Side-chain changes in a minibinder against odorant-binding protein 56e

The target is odorant-binding protein 56e from the Culex pipiens complex.

Target sequence: MVHFTSREEMRQKCMDQEGATQEDAEAVLKHLKSPESRAQKCFLACIFEHGRTSDGKRFVTEVFLEKGEKMSGNDQERLHSVREAAERCDGVENDDRCELAAEIVACLKDS

Starting binder sequence: EDDINENNLEPGDQFVKKLSRYIGDMARLRKEAKRRLRAKGIPLTPESIEMELAPLAAENAKREAARKAAQ

Folding the sequences together gives this model.
């Protein structure tokens, strides 16, 4: 009866852990909406922490940059933009891990 | 290609990929917005750039949706 792959298992674990619905997860992951509800923020925080782009207190800029560069391939304009965004958002921190996740996304989307 | 899925991208990595694409797209559109403002003789301010960028971003989103629907 289980239909999940290991990728979907992590999404579901974060949904269960943070009390997020399928709609919450789709809003922030699939549609890149800025999280608005507490559940959406905490879900994104869980995702970021497992991917190590957040340590729960600060944006882990070096991890984001490494992954973003790898995902950008040879697209030089995208590489430049990813590097600029990482540098601009370096230093984002918040003791509230859920608000931190929201702030990271807001900063990265603000070019 | 399905090479992206061969890396067993976790949701966080898939998110970083989408976000990196978004960042690159918006940077490209912002450059185009500035080019259009210069051609119109309108001074480059945060406000004028955002006003010019908004319809470009909306049109880009429509093109991406249409592209996915055609696949």
């Amino acid at each position: 009866m289980v239909h999940f792959t290991s990728r979907e298992e992590m999404r579901q674990k974060c949904m269960d852990q943070e009390g997020a619905t399928q709609e919450d997860a789709e809003a922030v992951l699939k549609h890149l909406k800025s999280p608005e509800s507490r559940a959406q923020k905490c879900f994104l925080a869980c995702i970021f922490e497992h991917g190590r782009t957040s340590d729960g207190k600060r944006f882990v800029t070096e991890v984001f940059l490494e992954k973003g560069e790898k995902m950008s391939g040879n697209d030089q304009e995208r590489l430049h933009s990813v590097r600029e965004a990482a540098e601009r958002c370096d230093g984002v921190e918040n003791d509230d891990r859920c608000e931190l996740a929201a702030e990271i996304v807001a900063c990265l989307k603000d070019s | 290609e399905d090479d992206i899925n061969e890396n067993n991208l976790e949701p966080g990595d898939q998110f970083v990929k989408k976000l990196s694409r978004y960042i690159g797209d918006m940077a490209r559109l912002r450059k185009e917005a500035k080019r259009r403002l210069r051609a119109k003789g309108i001074p480059l301010t945060p406000e004028s750039i955002e006003m010019e960028l908004a319809p470009l971003a909306a049109e880009n989103a429509k093109r991406e949706a249409a592209r996915k629907a055609a696949q």

All structures and binding effects here are computed rather than measured, and may be mistaken.

The first mutant combines S20F and R30M, and its predicted affinity falls far below that of the starting design. Binder S20 lightly brushes target F64, G68, S72, R78 and V82, while binder R30 hydrogen-bonds to the backbone of target S111. The mutant cannot be placed reliably on the target. A phenyl ring may overcrowd position 20, but the loss of the arginine could also matter.

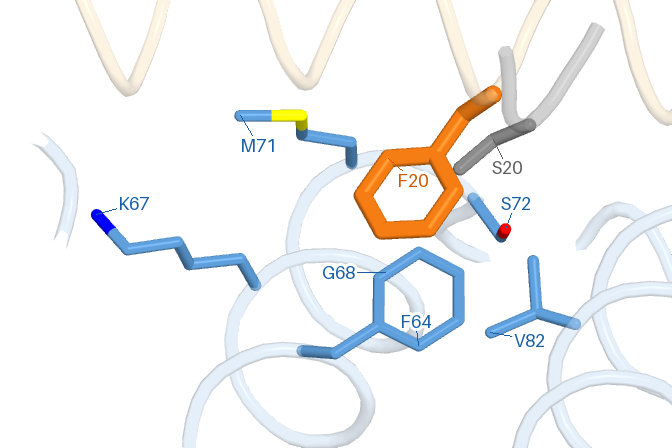
S20F near target F64, K67, G68, M71, S72 and V82, with the old side chain gray, the new one orange and target residues blue. Throughout, dashed lines are the polar contacts of just the one model drawn; the discussion ignores those that don't recur across predictions.

In the V16R mutant, modelled binding is far weaker than in the starting design. Binder V16 rests against target F64 and K67, and with arginine no dependable bound arrangement emerges. A positive charge probably sits poorly between an aromatic ring and a lysine.

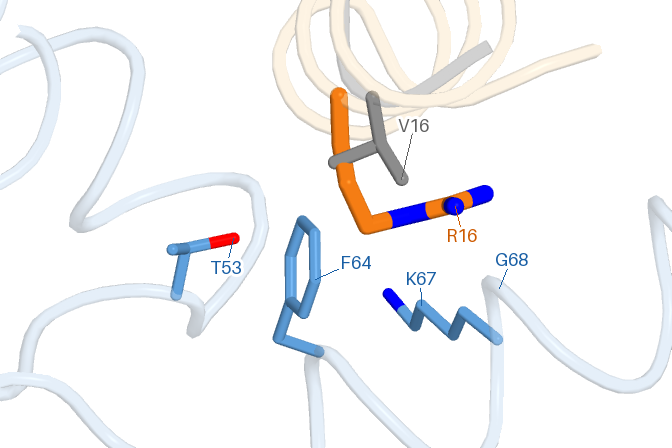
V16R beside target T53, F64, K67 and G68.

After R21E, the binder is expected to bind as before. Binder R21 lies against the like-charged target R78, and glutamate keeps the contact while removing the repulsion. No salt bridge forms, which may be why the reversal brings no gain.

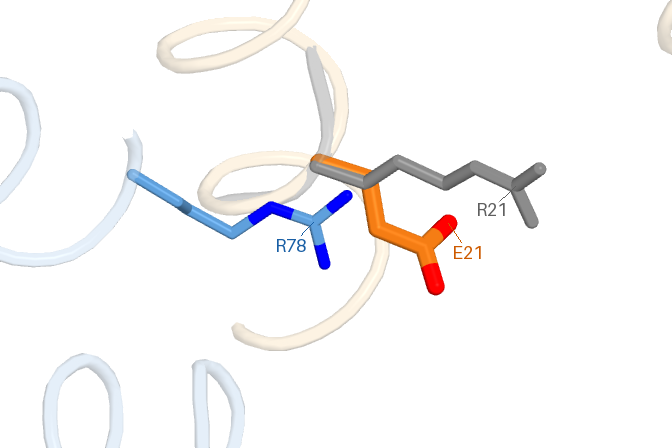
R21E beside target R78.

For D13Q with F15V, predicted binding is steady. Binder Q13 keeps the contact with target M71 but loses the salt bridge to K67. Binder F15 touches target L29, L32, L44, F48 and V105, of which valine retains only F48. New packing by binder P11, K18 and L19 may offset these losses.

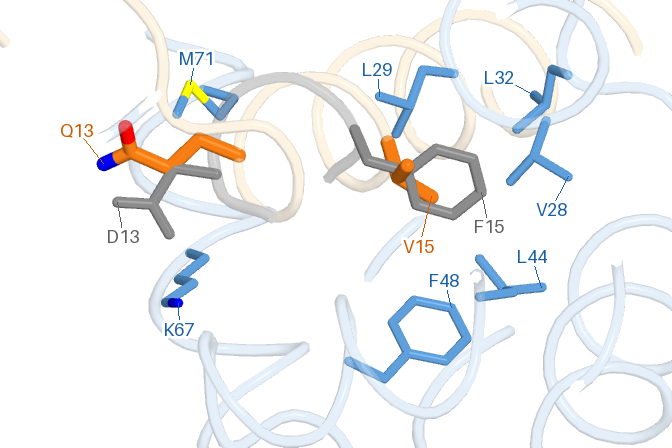
D13Q and F15V with target L29, L32, L44, F48, K67 and M71.

K17R gives a binder predicted to be on par with the starting design. Lysine and arginine both lie against target M71, and their long, positively charged side chains appear interchangeable here.

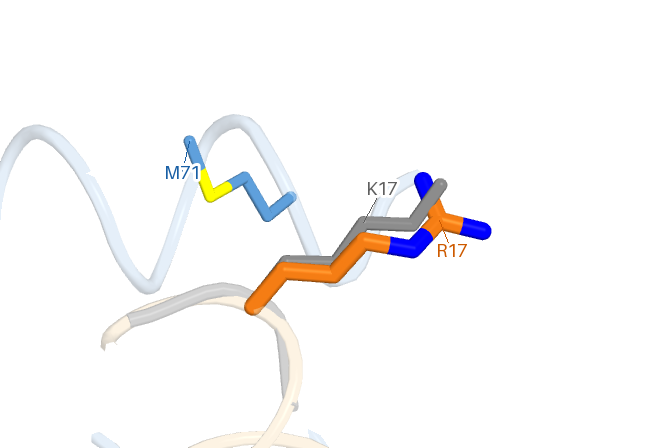
K17R beside target M71.

The mutant carrying L9D and K17F is computed to bind more loosely than the starting design. Binder position 9 trades glancing contacts with target R7 and M71 for one with S6, while F17 still meets target M71. Binder D13 and L19 lose their packing against target M71 and L108, respectively. This suggests a less snug helix, though neither change can be blamed alone.

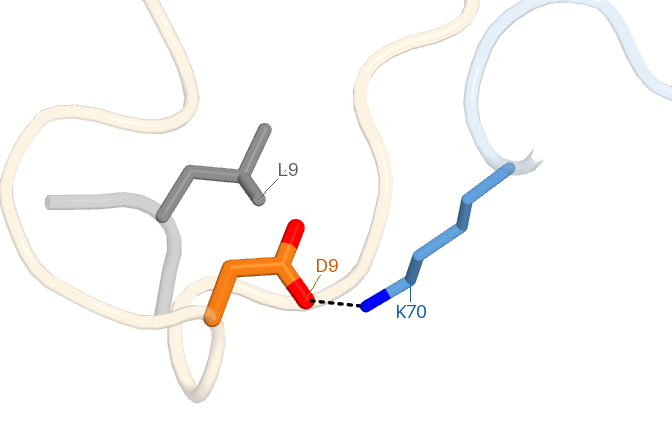
L9D near target K70, with the old binder laid onto the new pose.

Predicted affinity following K18D is maintained. Both side chains rest against target L32, so that contact seems indifferent to the sign of the charge.

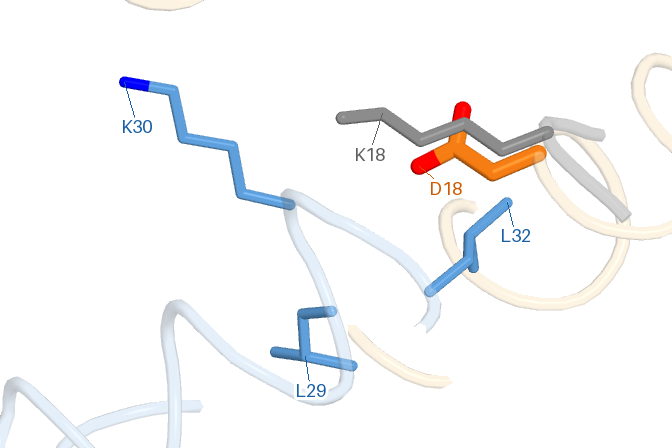
K18D with target L29, K30 and L32.

In the V16Y mutant, modelled binding is about as strong as in the starting design. Tyrosine keeps valine's contacts with target F64 and K67, reaches F48 and hydrogen-bonds to T53. However, the binder shifts, and its P11, F15 and K18 lose contact with target R7, V105 and L32, respectively. Gains and losses plausibly cancel. Since a large neutral residue is tolerated, charge is a likelier explanation than size for the V16R result.

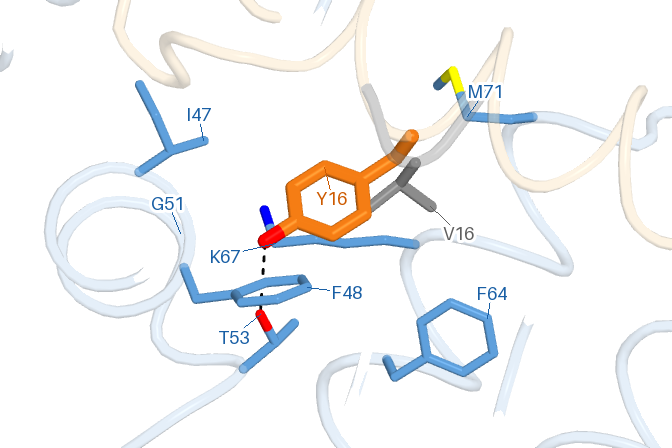
V16Y among target F48, T53, F64 and K67.

After F15L, the binder is predicted to bind more tightly. Leucine keeps target L29, L44 and F48, gives up L32 and V105, and adds I47. Binder K18 also gains packing with target L29 and K30 and a hydrogen bond to the K30 backbone. The branched side chain may fit this hydrophobic patch better than a flat ring, letting the neighbouring helix turn settle. This mutant replaces the starting design as the best design so far.

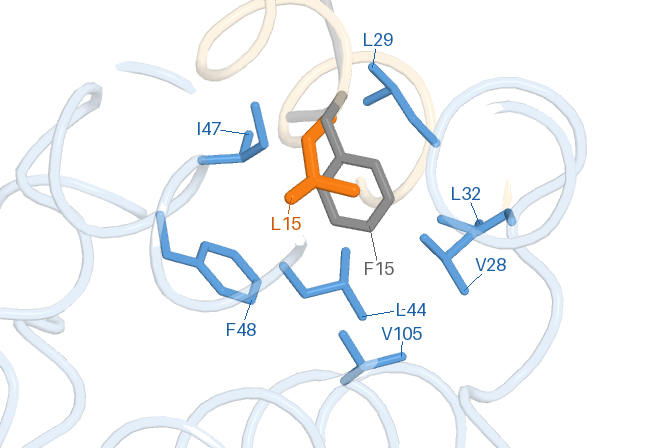
F15L among target L29, L32, L44, I47, F48 and V105.

For L15Y with I23G, computed binding is far lower than for the best design so far. Binder L15 occupies the hydrophobic patch and I23 lies against target S81, A85 and L108, but the mutant has no trustworthy placement. Tyrosine may bury a polar hydroxyl, while glycine removes a packing side chain and tends to destabilize helices. Either could be responsible.

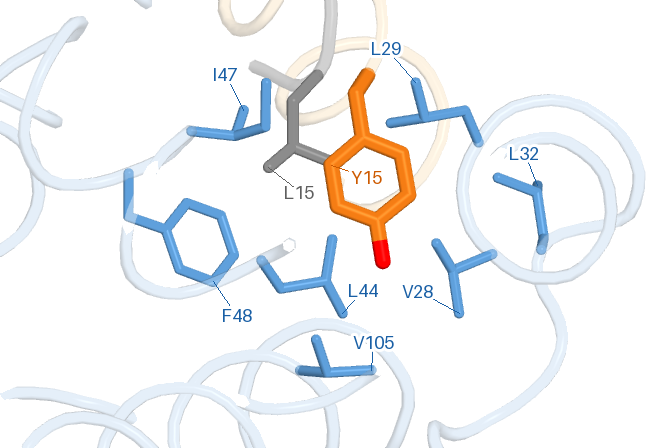
L15Y among target L29, L32, L44, I47 and F48.

L19A and K68L together give a binder predicted to match the best design so far. Binder L19 nestles against target L32, F48, F64 and L108, a surface that alanine hardly reaches. Binder L68 loses lysine's hydrogen bond to the target K30 backbone but lies against K30 and H31. The level result could conceal opposing effects, and the pair is not kept.

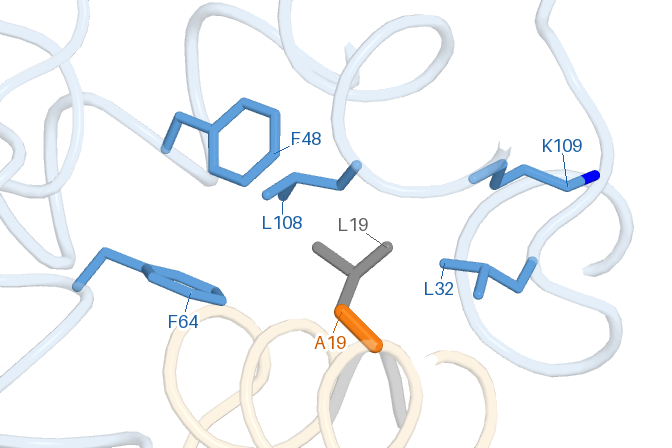
L19A with target L32, F48, F64, L108 and K109.

The N8D mutant is expected to bind about as tightly as the best design so far. Both residues only graze target R7, so the added negative charge probably has little chance to pair with it.

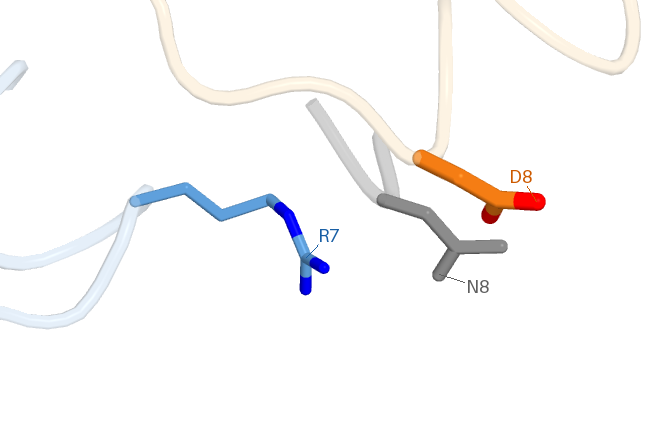
N8D near target R7.

Modelled affinity following N7D is also maintained. Binder N7 makes a backbone hydrogen bond with target R7, whereas aspartate has no lasting contact. That loop interaction appears dispensable.

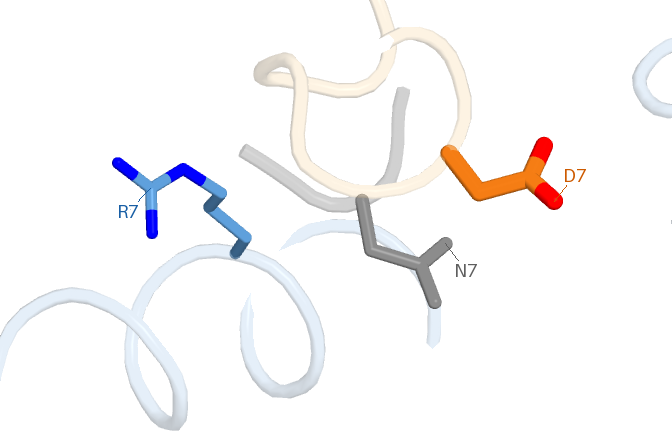
N7D near target R7.

In the mutant with K68L alone, predicted binding is stronger than in the best design so far. On the binder's second helix, leucine again exchanges the hydrogen bond to target K30 for packing against it, and still touches H31. A nonpolar side chain plausibly suits the lysine's hydrocarbon stem and the histidine ring. Binder Q14 also gains contact with target L29, and binder N8 takes over the hydrogen bond to target R7. K68L is carried forward with F15L, and its benefit implies that L19A was costly in the earlier pair.

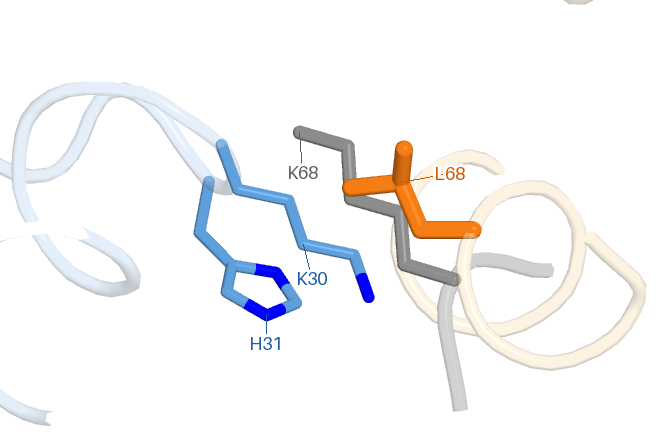
K68L beside target K30 and H31.

After E1N, the binder is expected to bind as before. Binder E1 has no persistent partner, while N1 forms a backbone-to-backbone hydrogen bond with target M71. Such a bond may be worth little at a flexible chain end.

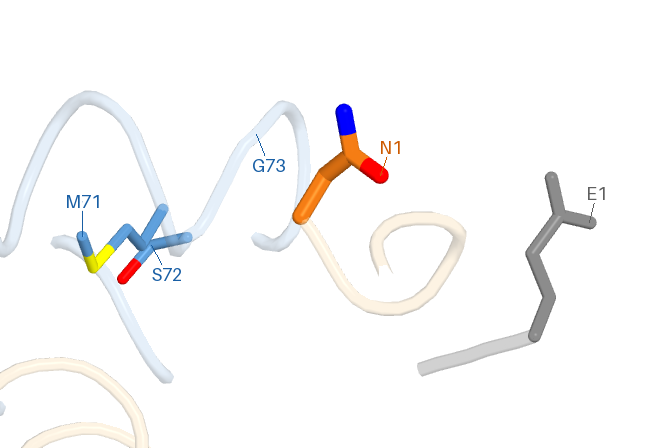
E1N near target M71, S72 and G73, with the old binder laid onto the new pose.

For K17Y with K18R, predicted binding is higher than for the best design so far. Binder Y17 keeps the contact with target M71, which binder I4 now joins, and aromatic rings often pair well with methionine. Binder R18 still touches target K30 and L32, but hydrogen-bonds to the backbone of L29 instead of K30. Neither change is tested alone, so the gain belongs to the pair, and both are carried forward.

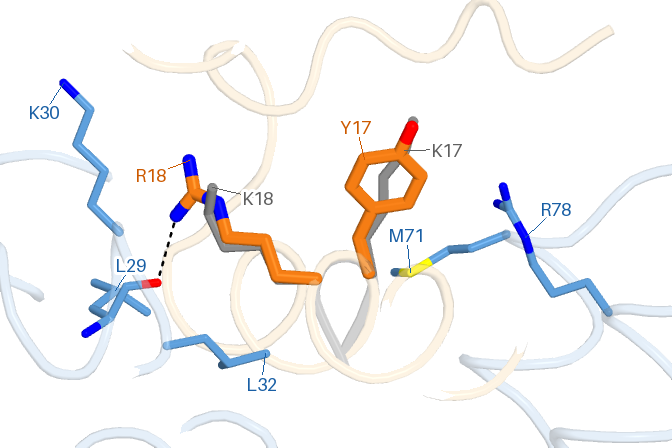
K17Y and K18R with target L29, K30, L32, M71 and R78.

I4F gives a binder computed to be on par with the best design so far. Phenylalanine loses isoleucine's contact with target M71, and binder D2 loses a salt bridge to target R78. The contacts do not explain the unchanged result, and I4 is retained.

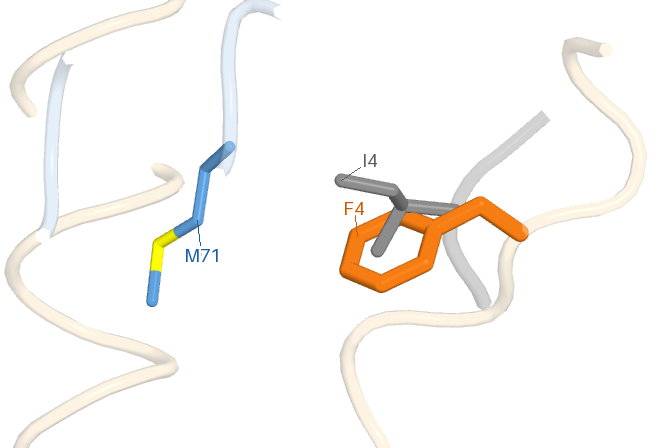
I4F near target M71.

The best design overall carries F15L, K17Y, K18R and K68L, and is predicted to bind far better than the starting design, with a confidently modelled interface.

Final binder sequence: EDDINENNLEPGDQLVYRLSRYIGDMARLRKEAKRRLRAKGIPLTPESIEMELAPLAAENAKREAARLAAQ

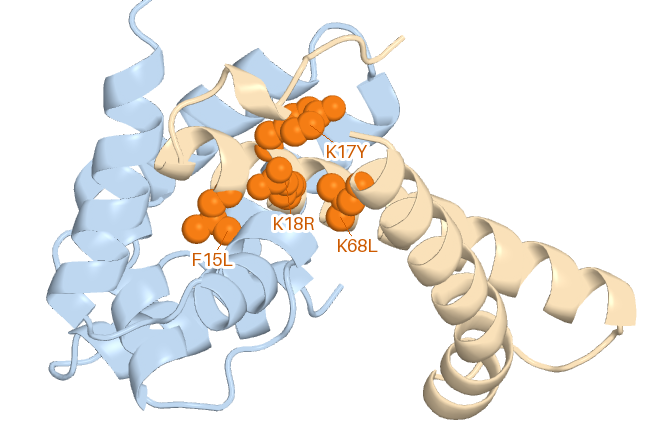
The whole final complex, with the target pale blue, the binder pale orange and side chains that differ from the start as orange spheres.

Against this target, the predictions favor a hydrophobic face on the binder's first helix. Leucine does best at position 15, against target L29, L44, I47 and F48. Position 16 suits an uncharged residue beside target F64 and K67, position 19 appears to prefer leucine to alanine, and binder I23 covers target S81, V82, A85 and L108. Around this face, they favor binder Y17 and R18 together, meeting target M71 and the L29 backbone, and leucine at 68 against target K30 and H31.

The single changes tried in the binder's N-terminal loop and the charge reversals at 18 and 21 bring no predicted gain. The predictions argue against arginine at 16 and against the pairs S20F with R30M, L15Y with I23G and, less severely, L9D with K17F.